Mutating a minibinder against an iron-molybdenum cofactor biosynthesis domain protein

The starting design is a helical minibinder of 86 residues that rests its first two helices on a mostly loop-built surface of its target, a bacterial dinitrogenase iron-molybdenum cofactor biosynthesis domain-containing protein.

Target sequence: MRIAVPLLDEEIAPRFCSAKRVRLVDVEGGREVARSDLAWPRASIADRLMTLSQLGVTVLLCGGLNRRYRPLAERLGLRVEWRLVGPADAQVASFVAGRPLVRLEVRACPGQAHAHAHHHPGPPPGRERP

Starting design: SPDASSEEEKRFQLAWVAFKLQEAKNEEERDAAILLIYKFQLELIDFNKESARPVILQMLEVMEQEVGPNNPLFVKYKKEILEALQ

Here is the predicted structure of the unmutated complex.
């Protein structure tokens, strides 16, 4: 089995489309047997997914990636684990062991809602007093 | 409106930075997370637009105020950003 992990330093990259490196990890019998880190040139999301499939990747552990690409990833034979956060090697180990992966929950419009709420002229009147 | 795939990834990236700030255990980790906020914001700017230059220079000043002029990551990022402005 070949696992791909888009990287920011030694962590899973927060965005699939802007990651500049990808770690490929070969796993046999529940053990890592090889790894390589590749420079990952700019390309469309679709082209990146096709390249991973051509490299023999069957599992993608990633952060942010739009769910509209799920049908393409499935067609390419990629199992995609989404919204992952934290050290790349720790998440690979958890995946291989069948342990839960660390995901980041993103609320509907979390960055926009949080940024606007912090800079909004005052809280909603009378309804959200602690 | 912007590509929907781009907006979903940007929302995740913002949540990711907030998570890094919550997880920071010391001033070095906090400063690194703060610098990533500005670096990611700069990645949204079209450096080829003439109107971008004053915004980029202002963001560099804010980064310096947040982490100090001698922070090694700031020194590295400032050099990369100024080179991209040429």
């Amino acid at each position: 089995m070949r696992i791909a992990v888009p990287l920011l330093d030694e962590e899973i990259a927060p965005r699939f489309c802007s990651a500049k490196r990808v770690r490929l990890v070969d796993v046999e019998g529940g053990r890592e047997v090889a790894r390589s880190d590749l420079a990952w040139p700019r390309a469309s999301i679709a082209d990146r997914l096709m390249t991973l499939s051509q490299l023999g990747v069957t599992v993608l552990l990633c952060g942010g990636l739009n769910r509209r690409y799920r049908p393409l990833a499935e067609r390419l034979g990629l199992r995609v684990e989404w919204r992952l956060v934290g050290p790349a090697d720790a998440q690979v180990a958890s995946f291989v062991a069948g342990r839960p992966l660390v995901r980041l929950e993103v609320r509907a419009c979390p960055g926009q809602a949080h940024a606007h709420a912090h800079h909004h002229p005052g809280p909603p009147p009378g309804r959200e007093r602690p | 409106s912007p590509d929907a795939s781009s907006e979903e990834e940007k929302r995740f990236q913002l949540a990711w930075v907030a998570f890094k700030l919550q997880e920071a255990k010391n001033e070095e980790e906090r400063d690194a997370a703060i610098l990533l906020i500005y670096k990611f914001q700069l990645e949204l700017i079209d450096f080829n637009k003439e109107s971008a230059r004053p915004v980029i220079l202002q963001m560099l000043e804010v980064m310096e105020q947040e982490v100090g002029p001698n922070n090694p990551l700031f020194v590295k990022y400032k050099k990369e950003i100024l080179e991209a402005l040429q």

Target residues are labelled as such, and all others are the binder's. On helix 1, Phe12 lies against target Pro14, Gly63, Gly64, Arg83, Leu104 and Val106, while Trp16 and Phe19 cover nearby nonpolar surface. Glu9 forms a salt bridge with target Arg15, and Lys20 with target Glu11. Helix 2 sets Phe40 against target Pro14. Every structure, gain, loss and tie here is computed rather than measured.

1. The candidate carrying D3T, S5P and A52S is predicted to bind about as well as the starting design. In the opening loop, position 3 trades a salt bridge with target Arg68 for a backbone hydrogen bond to target Arg15, and position 5 moves from target Asn66 to that same arginine. Ser52 makes no lasting contact. The start remains the current lead.

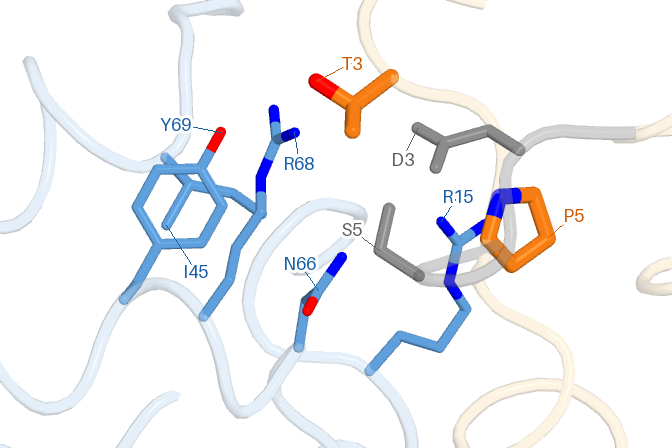
S5P and D3T near target Arg15, Asn66 and Arg68, with old side chains gray, new ones orange and target residues blue. Throughout, dashed lines are the polar contacts of just the one model drawn; the discussion ignores those that don't recur across predictions.

2. For L44E, the predicted effect on binding is favorable. On helix 2, Leu44 only grazes target Arg15, whereas glutamate forms a salt bridge with it. Charge pairing probably explains the gain, and the mutation is kept.

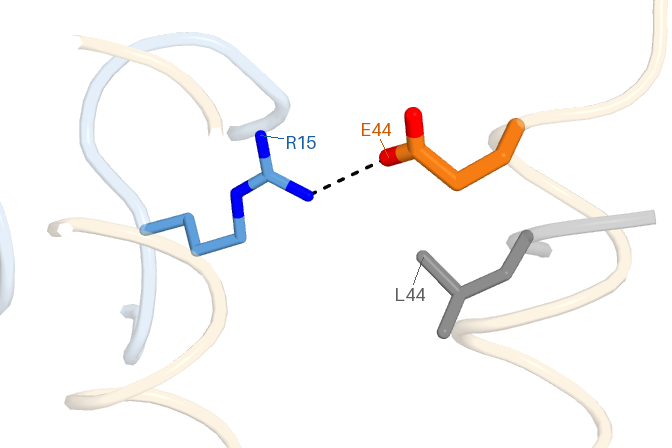
L44E beside target Arg15.

3. With E8D, F12M and E43K, the modelled interface is likely worse than the current lead's. Asp8 gains a salt bridge with target Arg67, but Met12 lacks phenylalanine's contact with target Pro14, and Lys43 finds no stable partner. Losing the flat ring may matter, though no mutation is isolated. None is kept.

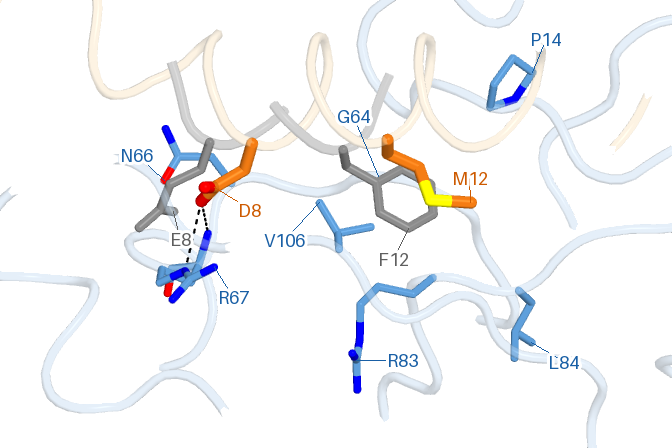
F12M and E8D with target Pro14, Gly64, Asn66 and Arg67.

4. A binder with E9L, R11F and F19Y is expected to roughly match the current lead. Leu9 gives up the salt bridge to target Arg15, Phe11 leans more fully on target Val106, and Tyr19 still covers target Val85 and Leu104. Added packing may offset the lost charge pair. The current lead stands.

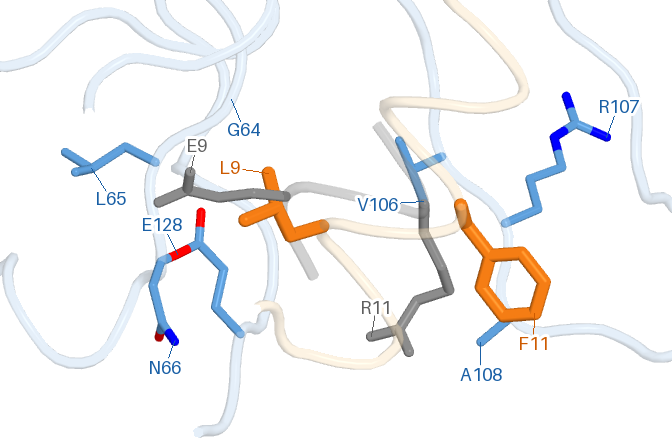
E9L and R11F with target Gly64, Leu65 and Val106.

5. Together, D3T, Q13L and Q22R have a favorable computed effect on binding. Leu13 retains glutamine's contact with target Arg15 and adds target Pro14, plausibly extending the nonpolar face of helix 1. Thr3 only brushes the target, and Arg22 has no lasting partner. The pose also shifts, so the cause is uncertain. All three carry forward.

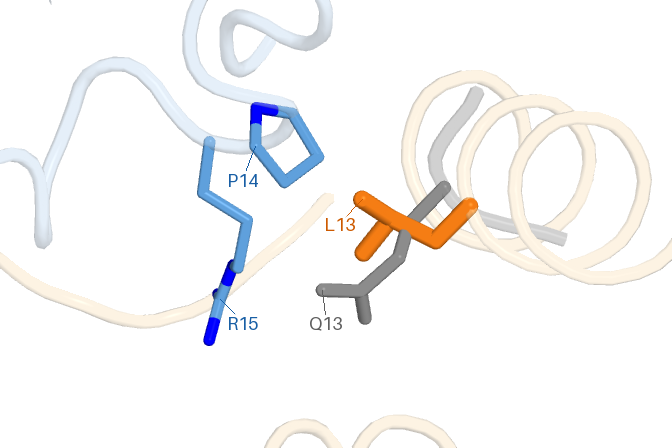
Q13L beside target Pro14 and Arg15.

6. The predicted interface for E9H, F12D and K20R is far worse than the current lead's. No reliable pose emerges, so the new contacts are unknown. The mutations alter residues that pair with target Arg15 and Glu11, and put a charge in Phe12's largely nonpolar site, where shedding water would probably be costly. All are dropped.

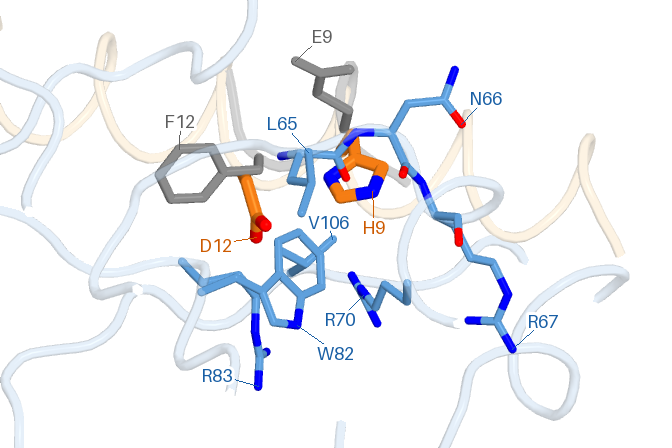
F12D and E9H laid onto the earlier pose, near target Leu65, Arg83 and Val106.

7. Carrying F12Y, the binder is predicted to be about level with the current lead. Tyrosine preserves most of the ring's packing, loses target Val106 and hydrogen-bonds to the backbone of target Leu84. The site seems to accept either aromatic ring, and Phe12 stays.

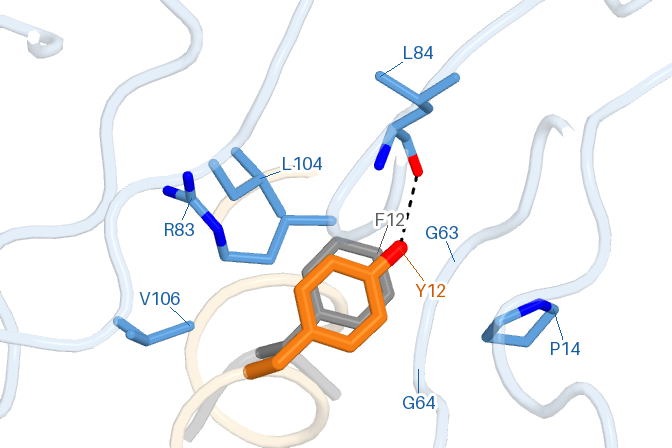
F12Y among target Pro14, Arg83, Leu84 and Val106.

8. The computed effect of F40E on binding is favorable. Phe40 lies against target Pro14 and Arg15, while Glu40 touches target Leu8 and Pro14 and forms a salt bridge with the arginine. The pose shifts, and Glu9 and Glu43 lose their bridges to it. Glutamate may suit this mixed surface by offering both carbon and charge. It is kept.

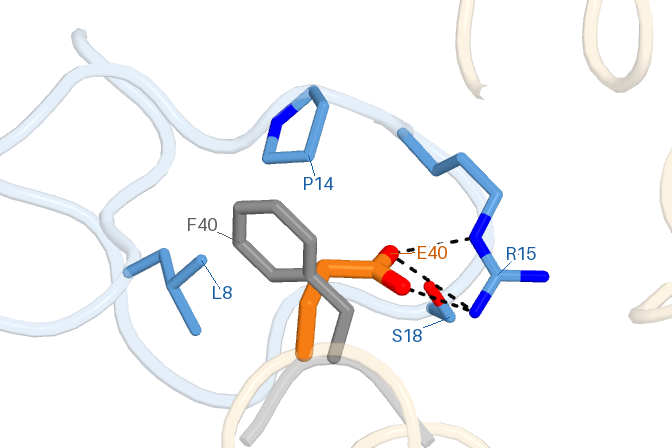
F40E near target Leu8, Pro14 and Arg15, with the old binder laid onto the new pose.

9. With L13A, E40F and E44L, the modelled interface falls far below the current lead's. The small Ala13 no longer reaches target Pro14, and positions 40 and 44 both lose salt bridges to target Arg15. Undoing two separately favorable mutations probably explains much of the drop. The candidate is discarded.

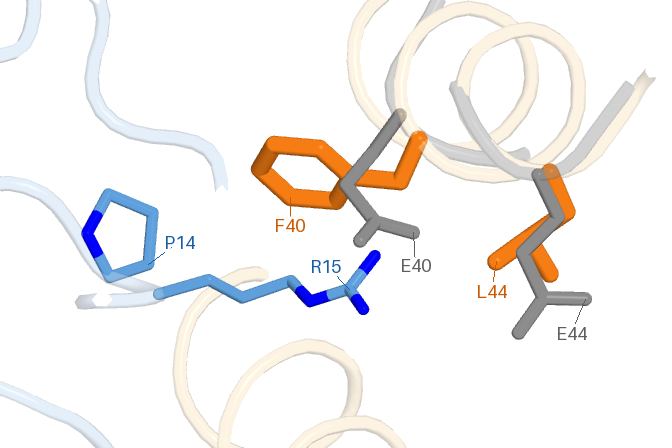
E40F and E44L near target Pro14 and Arg15, with the old binder laid onto the new pose.

10. The candidate bearing S5P, E43F and K78R is predicted to outperform the current lead. Phe43 gives up glutamate's hydrogen bond to the backbone of target Lys20 but still lies against that residue and target Leu8, whose carbon chains may suit a ring. Pro5 rests on target Arg15, where serine made a hydrogen bond, and Arg78 has no stable contact. Glu9 regains its salt bridge. All three mutations are kept.

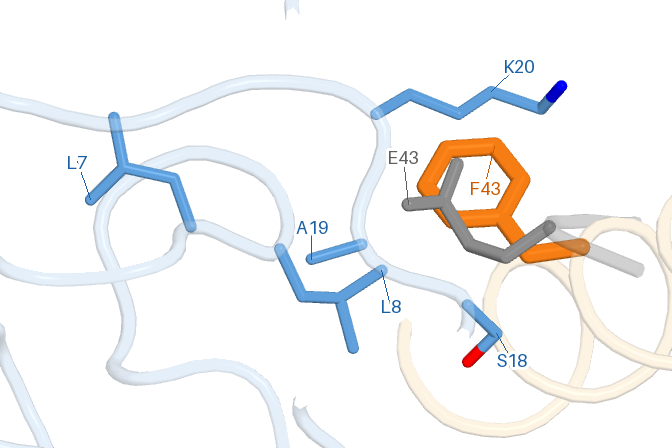
E43F beside target Leu8, Ser18 and Lys20.

11. For E66L, the predicted effect on binding is strongly unfavorable. Neither side chain at this helix 3 position engages the target, so local contacts do not explain the result. The pose moves, breaking Glu9's bridge to target Arg15 and separating Leu36 from target Asp9 and Glu11. Glu66 stays.

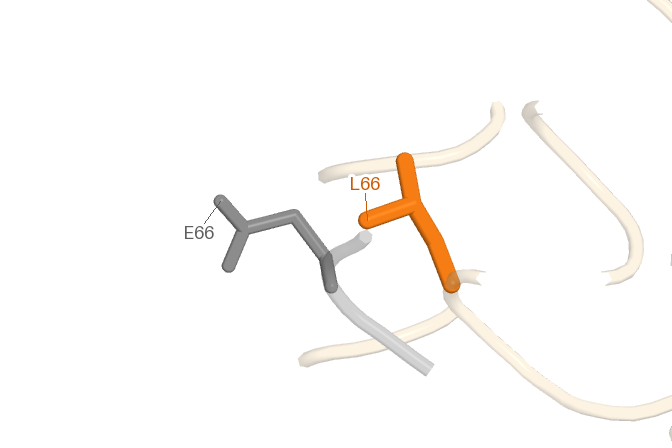
E66L, with the old binder laid onto the new pose and no target residue close enough to draw.

12. The modelled interface for F47L is likely much poorer than the current lead's. On helix 2, Phe47 contacts target Cys17, Ser18 and Arg42, with a backbone hydrogen bond to that arginine. Leucine holds none of these as the pose shifts, suggesting that the broad ring matters beyond simple hydrophobicity. Phe47 stays.

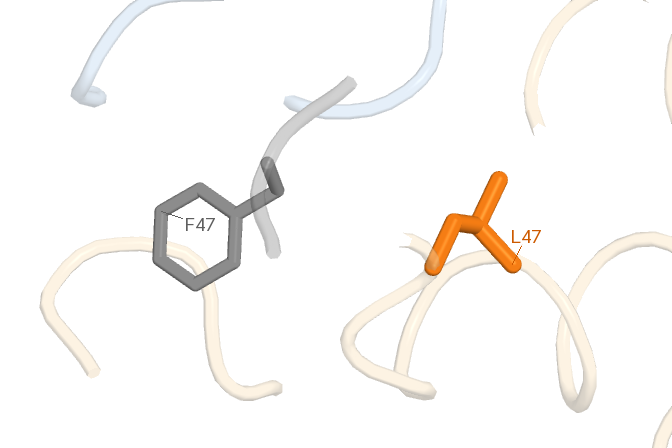
F47L, with the old binder laid onto the new pose and no target residue within drawing range.

13. A binder with R11Q is expected to bind about as well as the current lead. Arg11 rests against target Val106, which glutamine only skims, so this contact appears to contribute little. The mutation is not adopted.

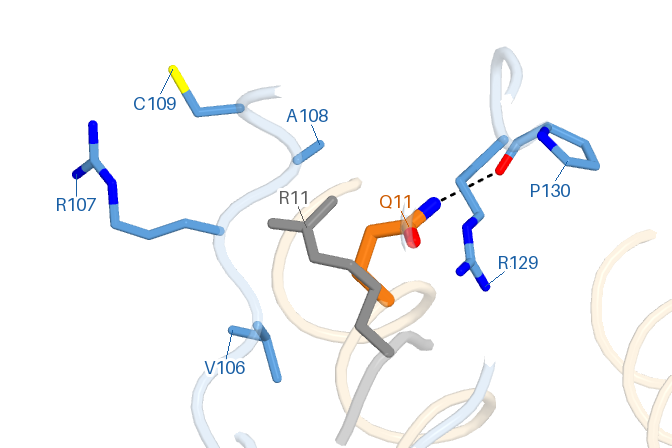
R11Q near target Val106, Arg107 and Ala108.

14. Combining P2E, F19H and F47L has a strongly unfavorable computed effect on binding. Glu2 gains a hydrogen bond to target Tyr69, and His19 still meets target Val85 and Leu104, but Leu47 again loses hold. Given candidate 12, F47L could account for the drop. None is kept.

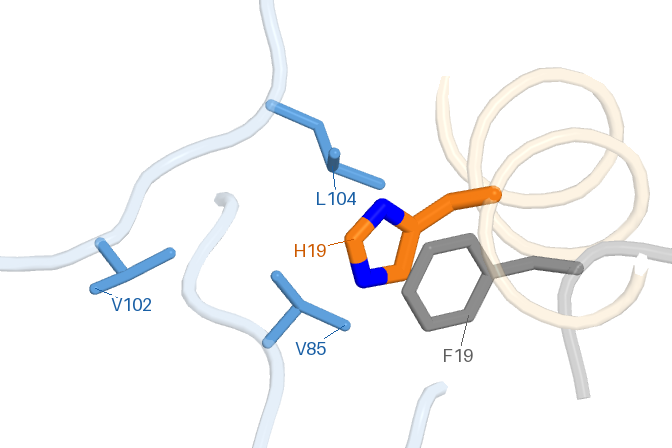
F19H beside target Val85, Val102 and Leu104.

15. With F43D, the predicted interface is far worse than the current lead's. Aspartate exchanges the ring's packing against target Leu8 and Lys20 for salt bridges with target Lys20 and Arg42. The pose shifts, and the new charge pairs apparently cannot repay the contacts lost here and at Glu9 and Leu36. Phe43 stays.

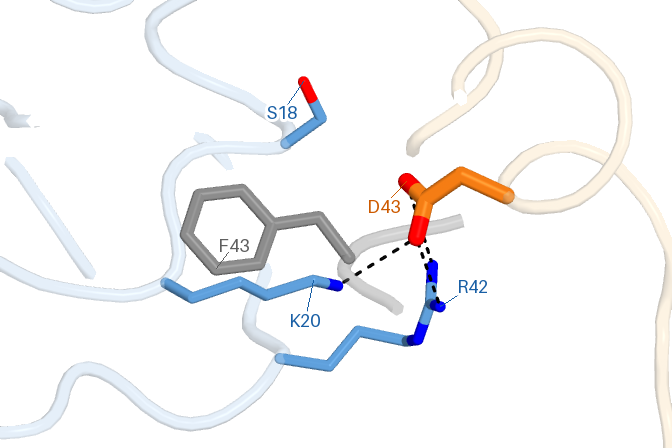
F43D near target Ser18, Lys20 and Arg42, with the old binder laid onto the new pose.

16. The candidate carrying A52S is predicted to underperform the current lead. Neither residue, on helix 3, holds a target contact, yet Glu44 loses its hydrogen bond to target Ser18 and Phe47 leaves target Cys17. The effect is presumably indirect and depends on context, since candidate 1 includes A52S without a net loss. Ala52 stays.

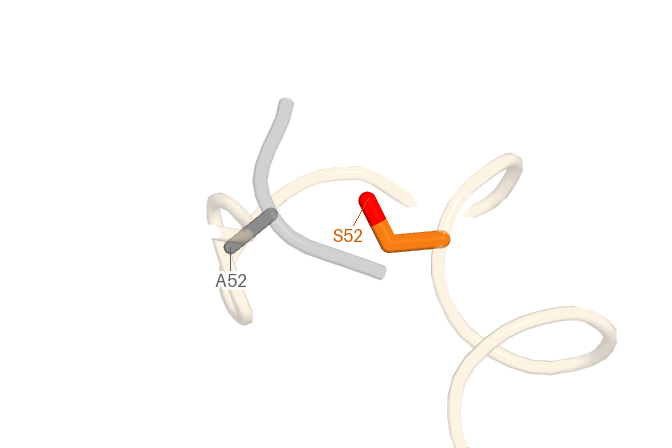
A52S, with the old binder laid onto the new pose and no target residue near enough to show.

17. For F19H, F43D and F47L, the expected effect on binding is strongly unfavorable. His19 preserves contact with target Val85 and Leu104, but Asp43 swaps packing for a salt bridge with target Lys20, and Leu47 disengages. Each helix 2 mutation is damaging alone, so histidine's share is unknown. The current lead stands.

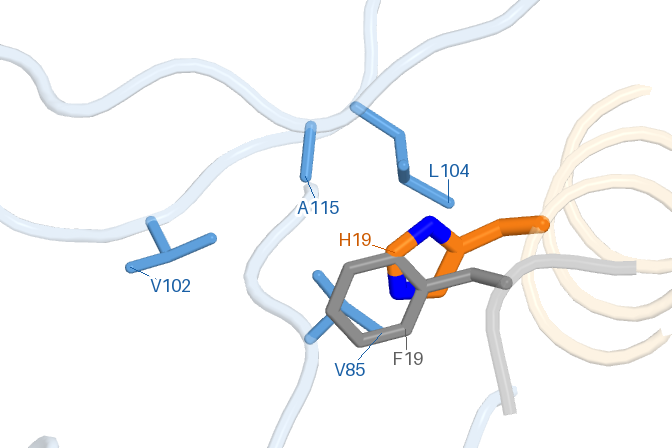
F19H with target Val85, Leu104 and Ala115.

The best design overall is candidate 10, predicted to bind far better than the start. It carries D3T, S5P, Q13L, Q22R, F40E, E43F, L44E and K78R.

Final design: SPTAPSEEEKRFLLAWVAFKLREAKNEEERDAAILLIYKEQLFEIDFNKESARPVILQMLEVMEQEVGPNNPLFVKYRKEILEALQ

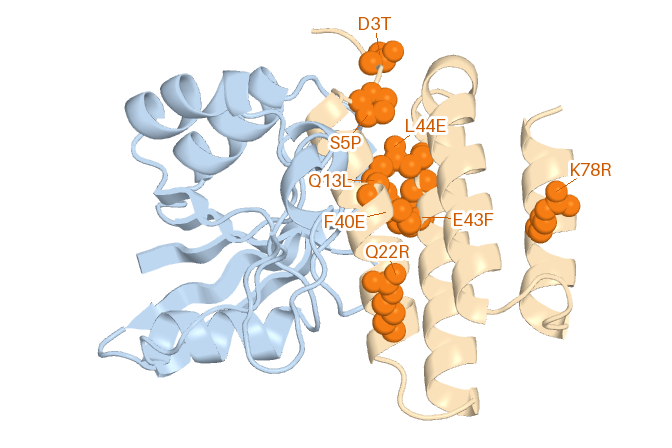
The final complex, with the target pale blue, the binder pale orange and side chains that differ from the start as orange spheres.

On helix 1, the predictions favor a nonpolar face over target Leu8, Pro14, Val85 and Leu104. It has phenylalanine or tyrosine at position 12, accompanied by Leu13, Trp16 and Phe19, and is flanked by the salt bridges of Glu8, Glu9 and Lys20. Position 11 appears tolerant.

On helix 2, they favor glutamates at 40 and 44, near target Arg15. In the final model both hydrogen-bond to target Ser18, and Glu44 pairs with the arginine. They also favor phenylalanine at 43, against target Leu8 and Lys20, and at 47, against target Cys17, Ser18 and Arg42.

The predictions argue against aspartate at 43, leucine at 47, restoring the original hydrophobic residues at 40 and 44, and probably a charge at 12. They also favor retaining Ala52 and Glu66, although neither has a lasting target contact.